# Nanobody replacements against a DUF3846 domain-containing protein

The target is a DUF3846 domain-containing protein from Microbacterium sp. ASV81.

Target sequence: MGQMVRCIVIPRDGNGTPRIQELDGIRDFQKVTGGWLEPIDLPALAVTIWVNEASERDRSRFNSRATALWWFYSTRMHRQRFILGDVVLTGDDNGEVGAEVPDDIIQGMLTPHEFVIQVSLEGDELWRNTPVCFDNIFDAIQWCMLVASTVRPGPGFRITSTV

Starting nanobody, numbered sequentially along the chain: QVQLQESGGGLVQAGGSLRLSCAASGRTSGTFIMGWFRQAPGTEREFVAAIFWDNGRAYYADSVKGRFTISIDKAKNTVYLQMNSLKPEDTAVYYCAALAASSSGGLEVYWGQGTQVTVSS

Predicted starting complex, target first:
Amino acid sequence: MGQMVRCIVIPRDGNGTPRIQELDGIRDFQKVTGGWLEPIDLPALAVTIWVNEASERDRSRFNSRATALWWFYSTRMHRQRFILGDVVLTGDDNGEVGAEVPDDIIQGMLTPHEFVIQVSLEGDELWRNTPVCFDNIFDAIQWCMLVASTVRPGPGFRITSTV
Amino acid sequence: QVQLQESGGGLVQAGGSLRLSCAASGRTSGTFIMGWFRQAPGTEREFVAAIFWDNGRAYYADSVKGRFTISIDKAKNTVYLQMNSLKPEDTAVYYCAALAASSSGGLEVYWGQGTQVTVSS
Repeated sequence: MGQMVRCIVIPRDGNGTPRIQELDGIRDFQKVTGGWLEPIDLPALAVTIWVNEASERDRSRFNSRATALWWFYSTRMHRQRFILGDVVLTGDDNGEVGAEVPDDIIQGMLTPHEFVIQVSLEGDELWRNTPVCFDNIFDAIQWCMLVASTVRPGPGFRITSTV
Repeated sequence: QVQLQESGGGLVQAGGSLRLSCAASGRTSGTFIMGWFRQAPGTEREFVAAIFWDNGRAYYADSVKGRFTISIDKAKNTVYLQMNSLKPEDTAVYYCAALAASSSGGLEVYWGQGTQVTVSS
């Protein structure tokens, strides 16, 4: 029996709740994703997203939350691809399985929070609340991406918790 | 790649109602979020409401919460904005927007042409 690893599963179905799940190695990851695995590293969060290697073939399985997470926190130009299907989120272990998802990621993604988006105007170090609050980080990320894209050299954005 | 067409704007008395529609066409797979923004003369474009494509969750600016309702009909690829209890301050050009992945990669926001809403006192 291998070592169980605490992971977050982000379902493709938008009505499905991201959840903690204990998974035993690559075979369990493959059961979640439905095929051979590809790692996507997000160093800024110290996590890896495990996706189906063939995911770009069927856009009807678009995973908006996983894709938004990837694009918002990525510093590389991987935006020619979508994440399709259910995914597994683990801690970052240089592309290896076995690292547990960090506790602060679990708290930020799965614990009910009130997320407030703050904006800083260009040349201004003062952060101001926007008029919108969110009860989960994924909705906040997607909203930030929409609003940031509507402004030319855009203001800075950050996501904070009020509780 | 995504085309947005607004309709439903017009002139209405304060306290009245209007329903805006935004029909999306083209390659709509890979859409994250759709929403409404508005711009009055001499002001910056401001967020009004947004709805998430995959789960139907909606969020509103404080100034319209309780009066406006955003909804989606995925079968028709159409987003609606029901505007009730309209005030003269709601007078603006209303724009539909969609955040979606483009076929060439990258993140794109697609805009409609805008529809005028005028609320008279």

All structures and binding outcomes here come from computation, not from experiment.

## The CDR loops and the target's aromatic residues

Trial 1 changes the binder's Ser104 to Gly, which should make binding no different. In CDR3, the serine only grazes the target's Gln80, and the glycine does the same. The hydroxyl apparently has no job at the interface, and the starting design remains the current lead.

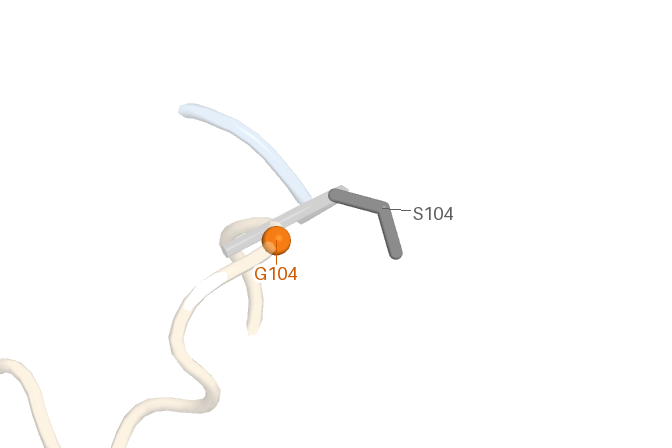
Ser104 to Gly, with no target residue near enough to draw; close-ups show old side chains in gray, new ones in orange and target residues in blue. In every panel, a dashed line is a polar contact in that particular model; the text goes by what most predictions agree on, which may be fewer bonds.

Trial 2 combines Ser29 to Val, Phe32 to Lys and Asp54 to Trp, and is worth a look because it is predicted to impair binding severely. In CDR1 of the lead, Ser29 just brushes the target's Arg59, while Phe32 nestles among Phe62, Ser64, Thr67, Ala68, Trp71 and Gln142. In CDR2, Asp54 rests on the target's Gly14 and hydrogen bonds to Ser64.

The variant has no reliable modelled pose, so its contacts can't be read. Burying a lysine charge in a largely nonpolar pocket could be costly, as could swapping a small hydrogen-bond acceptor for a bulky ring. The trial can't separate these effects, and all three replacements are dropped.

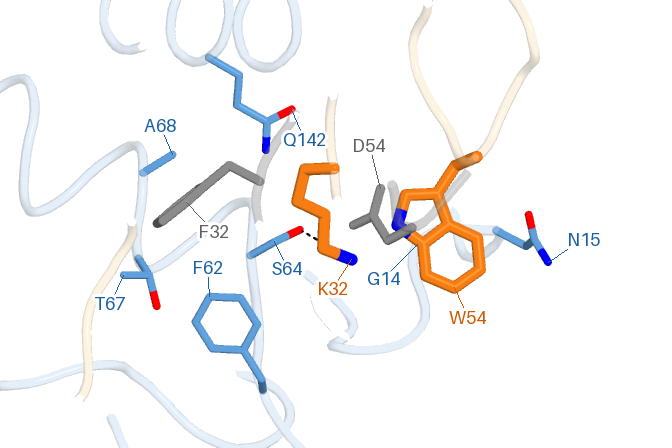
Phe32 to Lys and Asp54 to Trp, with the target's Gly14, Asn15, Phe62, Ser64, Thr67, Ala68 and Gln142.

In trial 3, the likely effect of Gly106 to Leu is that binding gets neither stronger nor weaker. This CDR3 glycine skims the target's Trp71 and Arg79, whereas leucine packs against Gln80. Elsewhere, the binder's Arg57 loses its salt bridge to the target's Asp135. The changes may offset each other, or both may be minor. The lead is unchanged.

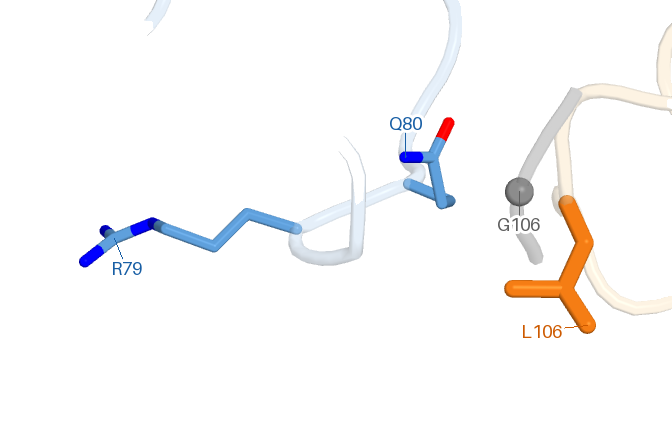
Gly106 to Leu, with the target's Arg79 and Gln80.

Trial 4 takes Leu99 to Tyr, and the predicted outcome is a loss of affinity. The CDR3 leucine lies against Met145 and Leu146 on a target helix. Tyrosine keeps those partners, though the binder's Ile33 loses contact with the target's Trp143. The contacts alone don't settle the cause, but a long, rigid ring may be too much for this space. Leu99 stays.

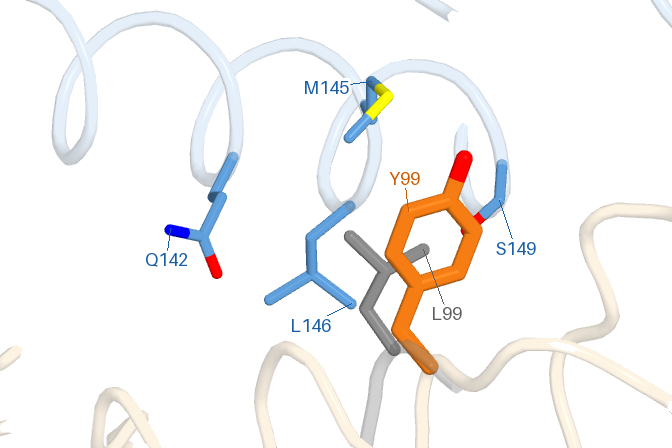
Leu99 to Tyr, with the target's Gln142, Met145, Leu146 and Ser149.

Trial 5 is the Ser102 to Leu variant, and its predicted affinity matches the current lead's. The CDR3 serine has no consistent contact with the target, and leucine only just reaches the target's Phe82. The binder's Ser29 also settles against the target's Arg59. A hydrophobic side chain pays off by being buried, and this one probably stays too exposed. It isn't kept.

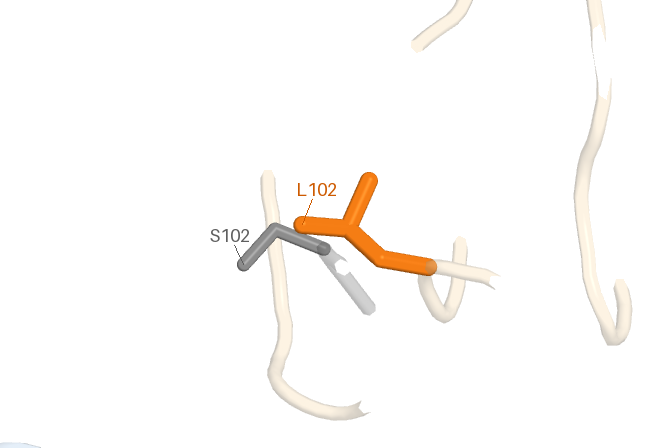
Ser102 to Leu, with no target residue within drawing range.

## CDR2 beside Trp143

Trial 6 puts Ala50 to Arg into the binder, which should make binding much weaker. The alanine, in CDR2, lightly touches the target's Trp143, and with arginine there is no trustworthy pose to inspect. The binder's Phe47 and Ile33 also pack on that tryptophan, so the spot is probably enclosed, with little room for a long, charged side chain. A light contact can belong to a residue that needs to be small. Ala50 stays.

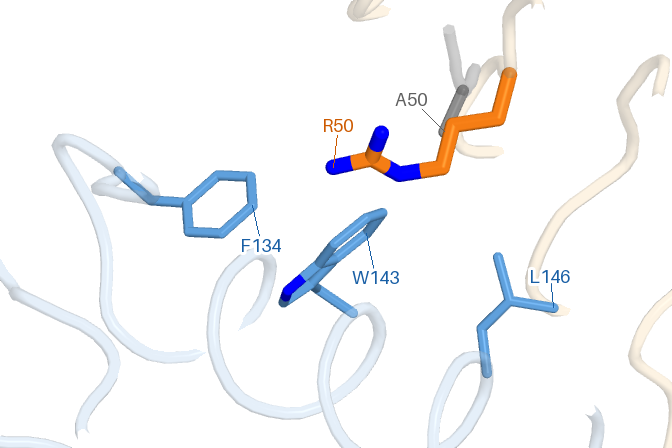
Ala50 to Arg, with the target's Phe134, Trp143 and Leu146.

## CDR1 beside Arg59 and Phe62

Trial 7, Thr31 to Ile, deserves a look because it isn't expected to move binding. Threonine brushes the target's Phe62, while isoleucine makes no lasting target contact. The binder's Ile33 again comes away from the target's Trp143, this time at no evident cost. Position 31 seems poorly placed to use extra hydrophobic surface, and the lead keeps its threonine.

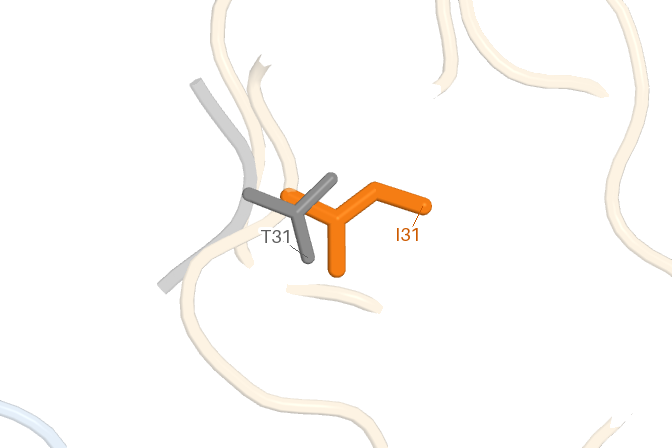
Thr31 to Ile, with no target residue close enough to appear.

In trial 8, Gly30 to Asp most likely leaves binding about as strong as before. Glycine has only a glancing contact with the target's Phe62, and aspartate forms a salt bridge with the target's Arg59. Surface salt bridges often earn little, since both charges give up favorable contact with water in order to pair. That may be the case here, and the replacement is set aside.

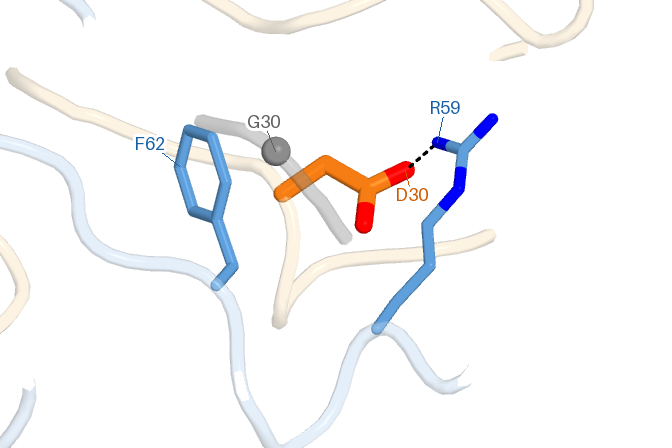
Gly30 to Asp, with the target's Arg59 and Phe62.

Trial 9 takes Gly30 to Leu, and the predicted outcome is a gain of affinity. Where glycine hardly met the target's Phe62, leucine packs against Phe62, Phe82 and Arg59. The binder's Ile33 loses its contact with the target's Trp143, evidently an affordable loss.

Two aromatic rings and the hydrocarbon stretch of an arginine make a good seat for leucine. Taken with the aspartate result, this suggests that covering nonpolar surface here is worth more than pairing with the charge. The Leu30 design becomes the current lead.

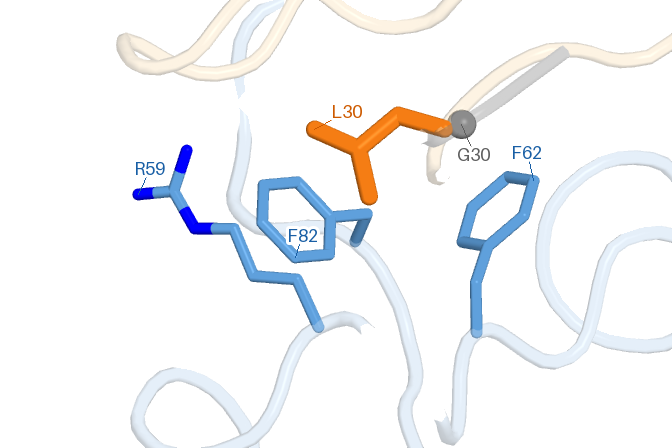
Gly30 to Leu, with the target's Arg59, Phe62 and Phe82.

## Along the helix bearing Gln142 and Leu146

Trial 10 is a variant with Ile33 to Tyr, Asp54 to Tyr and Ala101 to Thr, and its predicted affinity falls far below the current lead's. In CDR1, Ile33 packs on the target's Gln142 and Leu146, but tyrosine retains only Leu146. Tyr54 keeps the target's Gly14, reaches Arg65 and Gln142, and trades the hydrogen bond to Ser64 for one to Asp139. In CDR3, Thr101 adds the target's Phe62 and Phe82 to alanine's contact with Trp71. The binder's framework residue Phe47 loses the target's Trp143.

New contacts evidently don't guarantee a better fit, and three larger side chains may push the surfaces out of register. Both heavy losses involving position 54 put an aromatic ring there, which makes it a suspect, but neither tests it alone. None of these replacements is kept.

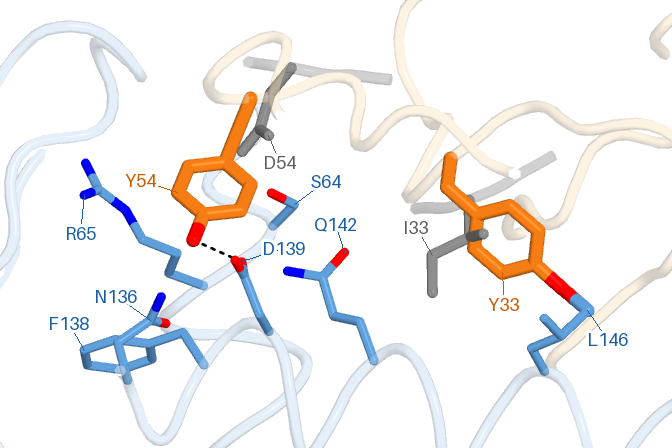
Asp54 to Tyr and Ile33 to Tyr, with the target's Ser64, Arg65, Asn136, Phe138, Asp139, Gln142 and Leu146.

In trial 11, changing Leu99 to Asn should make no real difference to binding. Asparagine gives up leucine's packing on the target's Met145 but stays against Leu146, and it hydrogen bonds to Ser149 and the Leu146 backbone. Meanwhile the binder's Tyr59 gains packing on the target's Trp143 and loses a hydrogen bond to Asp139. Position 99 seems to accept a compact polar group that finds partners, so tyrosine's trouble there was more plausibly size than polarity. The lead stands.

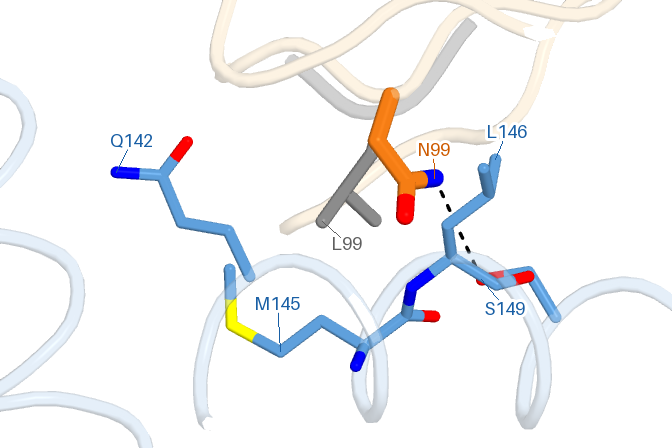
Leu99 to Asn, with the target's Gln142, Met145, Leu146 and Ser149.

Trial 12 brings together Leu99 to Val, Ser104 to Gly and Gly106 to Leu, and is worth a look because it is predicted to improve binding. The shorter valine still packs against the target's Met145 and Leu146. Position 104 moves from grazing the target's Arg79 to grazing Gln80 and Arg81. Leu106 skims the target's Trp71 and Arg79 as glycine did, but no longer Gln80.

These small shifts don't explain the gain. Gly104 and Leu106 were each neutral in the starting design, so it is tempting to credit valine. However, valine is never tested alone, and the three may work together to shape CDR3. All three go into the new lead.

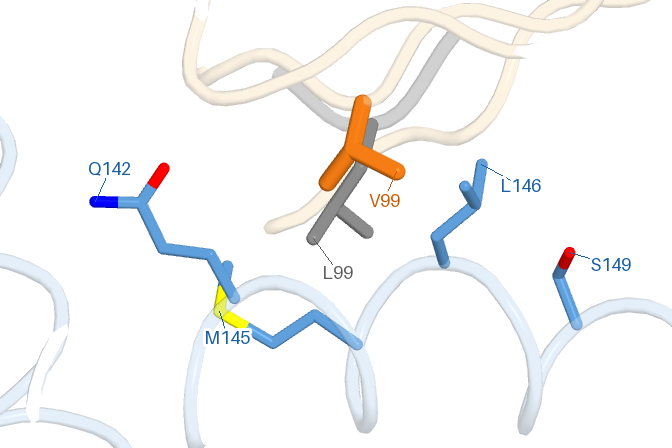
Leu99 to Val, with the target's Gln142, Met145, Leu146 and Ser149.

## Around Trp71, Arg59 and the Arg79 loop

In trial 13, the likely effect of Phe32 to Ile, Phe52 to Met and Gly105 to Asn is that binding holds about level. Isoleucine keeps the target's Phe62, Ser64, Gln142 and Met145 but loses the ring's contacts with Thr67, Ala68 and Trp71. In CDR2, methionine packs against the target's Asp139 and Gln142 just as phenylalanine did. In CDR3, Gly105 only skirts the target's Trp71 and the Arg79 to Phe82 stretch, while asparagine packs on Phe82 and hydrogen bonds to Arg59.

Elsewhere, the binder's Ser29 gains a hydrogen bond to the target's Arg59, and the binder's Arg27 moves away from that like charge. Framework residues Phe37 and Phe47 pick up the target's Val147 and Val132 respectively, while the binder's Ala101 and Leu107 both lose Trp71. Gains and losses may cancel, so no single replacement can be called harmless. The lead is unchanged.

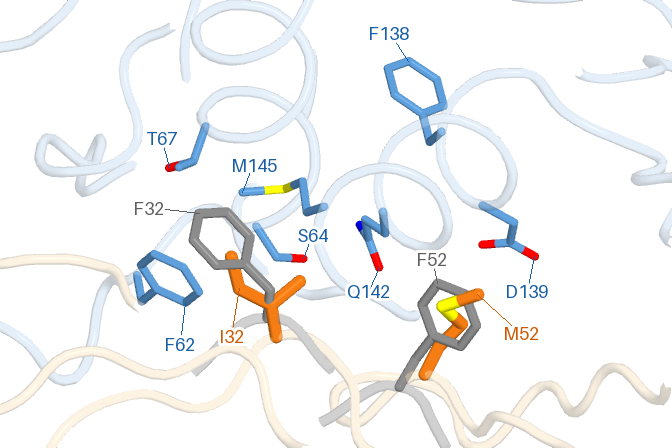
Phe32 to Ile and Phe52 to Met, with the target's Phe62, Ser64, Thr67, Phe138, Asp139, Gln142 and Met145.

Trial 14 takes Leu106 to Val, with no change in affinity as the predicted outcome. Leucine lightly touches the target's Trp71 and Arg79, and valine sits more firmly against Arg79. Modest packing on this loop seems to count for little, as in trial 3. The lead keeps leucine.

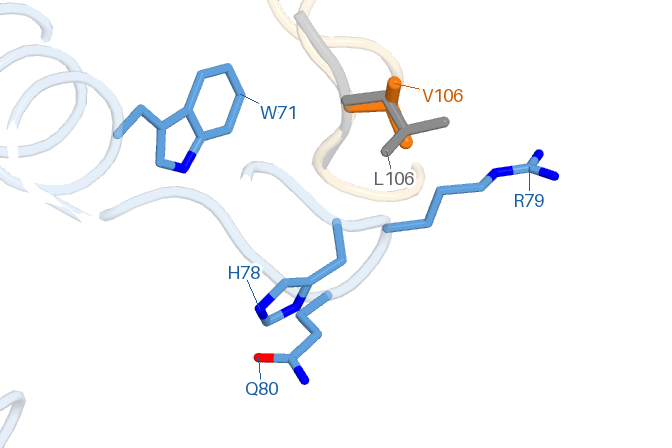
Leu106 to Val, with the target's Trp71, His78, Arg79 and Gln80.

Trial 15 is the Ser29 to Asp variant, whose predicted affinity is level with the current lead's. Both side chains pack against the target's Arg59, and aspartate forms no salt bridge despite its opposite charge. As at position 30, an acid beside this arginine brings no modelled benefit, and Ser29 stays.

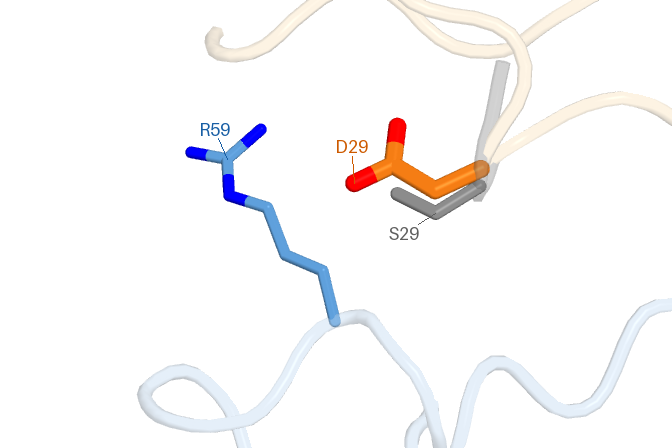
Ser29 to Asp, with the target's Arg59.

In trial 16, changing Leu106 to Arg should make binding tighter. Leucine grazes the target's Trp71 and Arg79, while arginine keeps only a faint contact with Trp71, so the contacts don't account for the gain. Arginine may suit a partly exposed position or alter the loop's shape, but that is a guess. The replacement is carried forward.

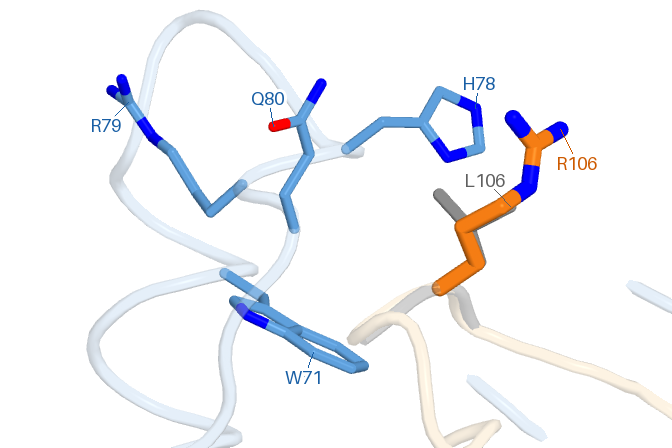
Leu106 to Arg, with the target's Trp71, His78, Arg79 and Gln80.

## What this target wants from a binder

The best design overall comes from trial 16 and differs from the start by Gly30 to Leu, Leu99 to Val, Ser104 to Gly and Gly106 to Arg. Its interface is modelled with confidence, and it is predicted to bind far better than the starting nanobody.

Final sequence: QVQLQESGGGLVQAGGSLRLSCAASGRTSLTFIMGWFRQAPGTEREFVAAIFWDNGRAYYADSVKGRFTISIDKAKNTVYLQMNSLKPEDTAVYYCAAVAASSGGRLEVYWGQGTQVTVSS

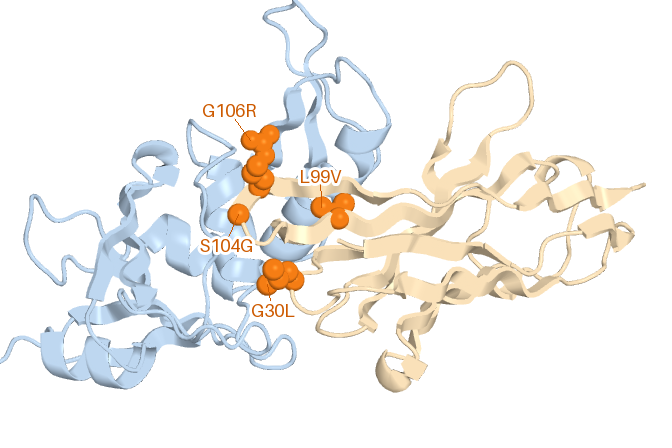
The final complex, with the target in pale blue, the binder in pale orange and side chains that differ from the start as orange spheres.

The predictions favor close nonpolar packing on two neighboring surfaces. On the first, the binder's Leu30 covers the target's Arg59, Phe62 and Phe82, while Phe32, Ala101 and Leu107 gather around the target's Trp71. On the second, the binder's Ile33, Phe37, Phe47, Phe52, Val99, Val109 and Trp111 line the target helix from Asp139 to Thr150, with Tyr59 also on the target's Trp143. CDR2 supplies the polar links, Asp54 to the target's Ser64 and Arg57 to its Asp139. Many of these residues are never varied, so their importance is inferred from the structure.

The favored choices are a hydrophobic side chain at binder position 30, a small one at 50, a compact one at 99 and, for unclear reasons, arginine at 106. Acids near the target's Arg59 and extra hydrophobic bulk at binder positions 31 and 102 bring no predicted gain. The results argue against arginine at 50 and tyrosine at 99. They also suggest caution with lysine at 32 and aromatic rings at 33 or 54, though those are tested only in combinations.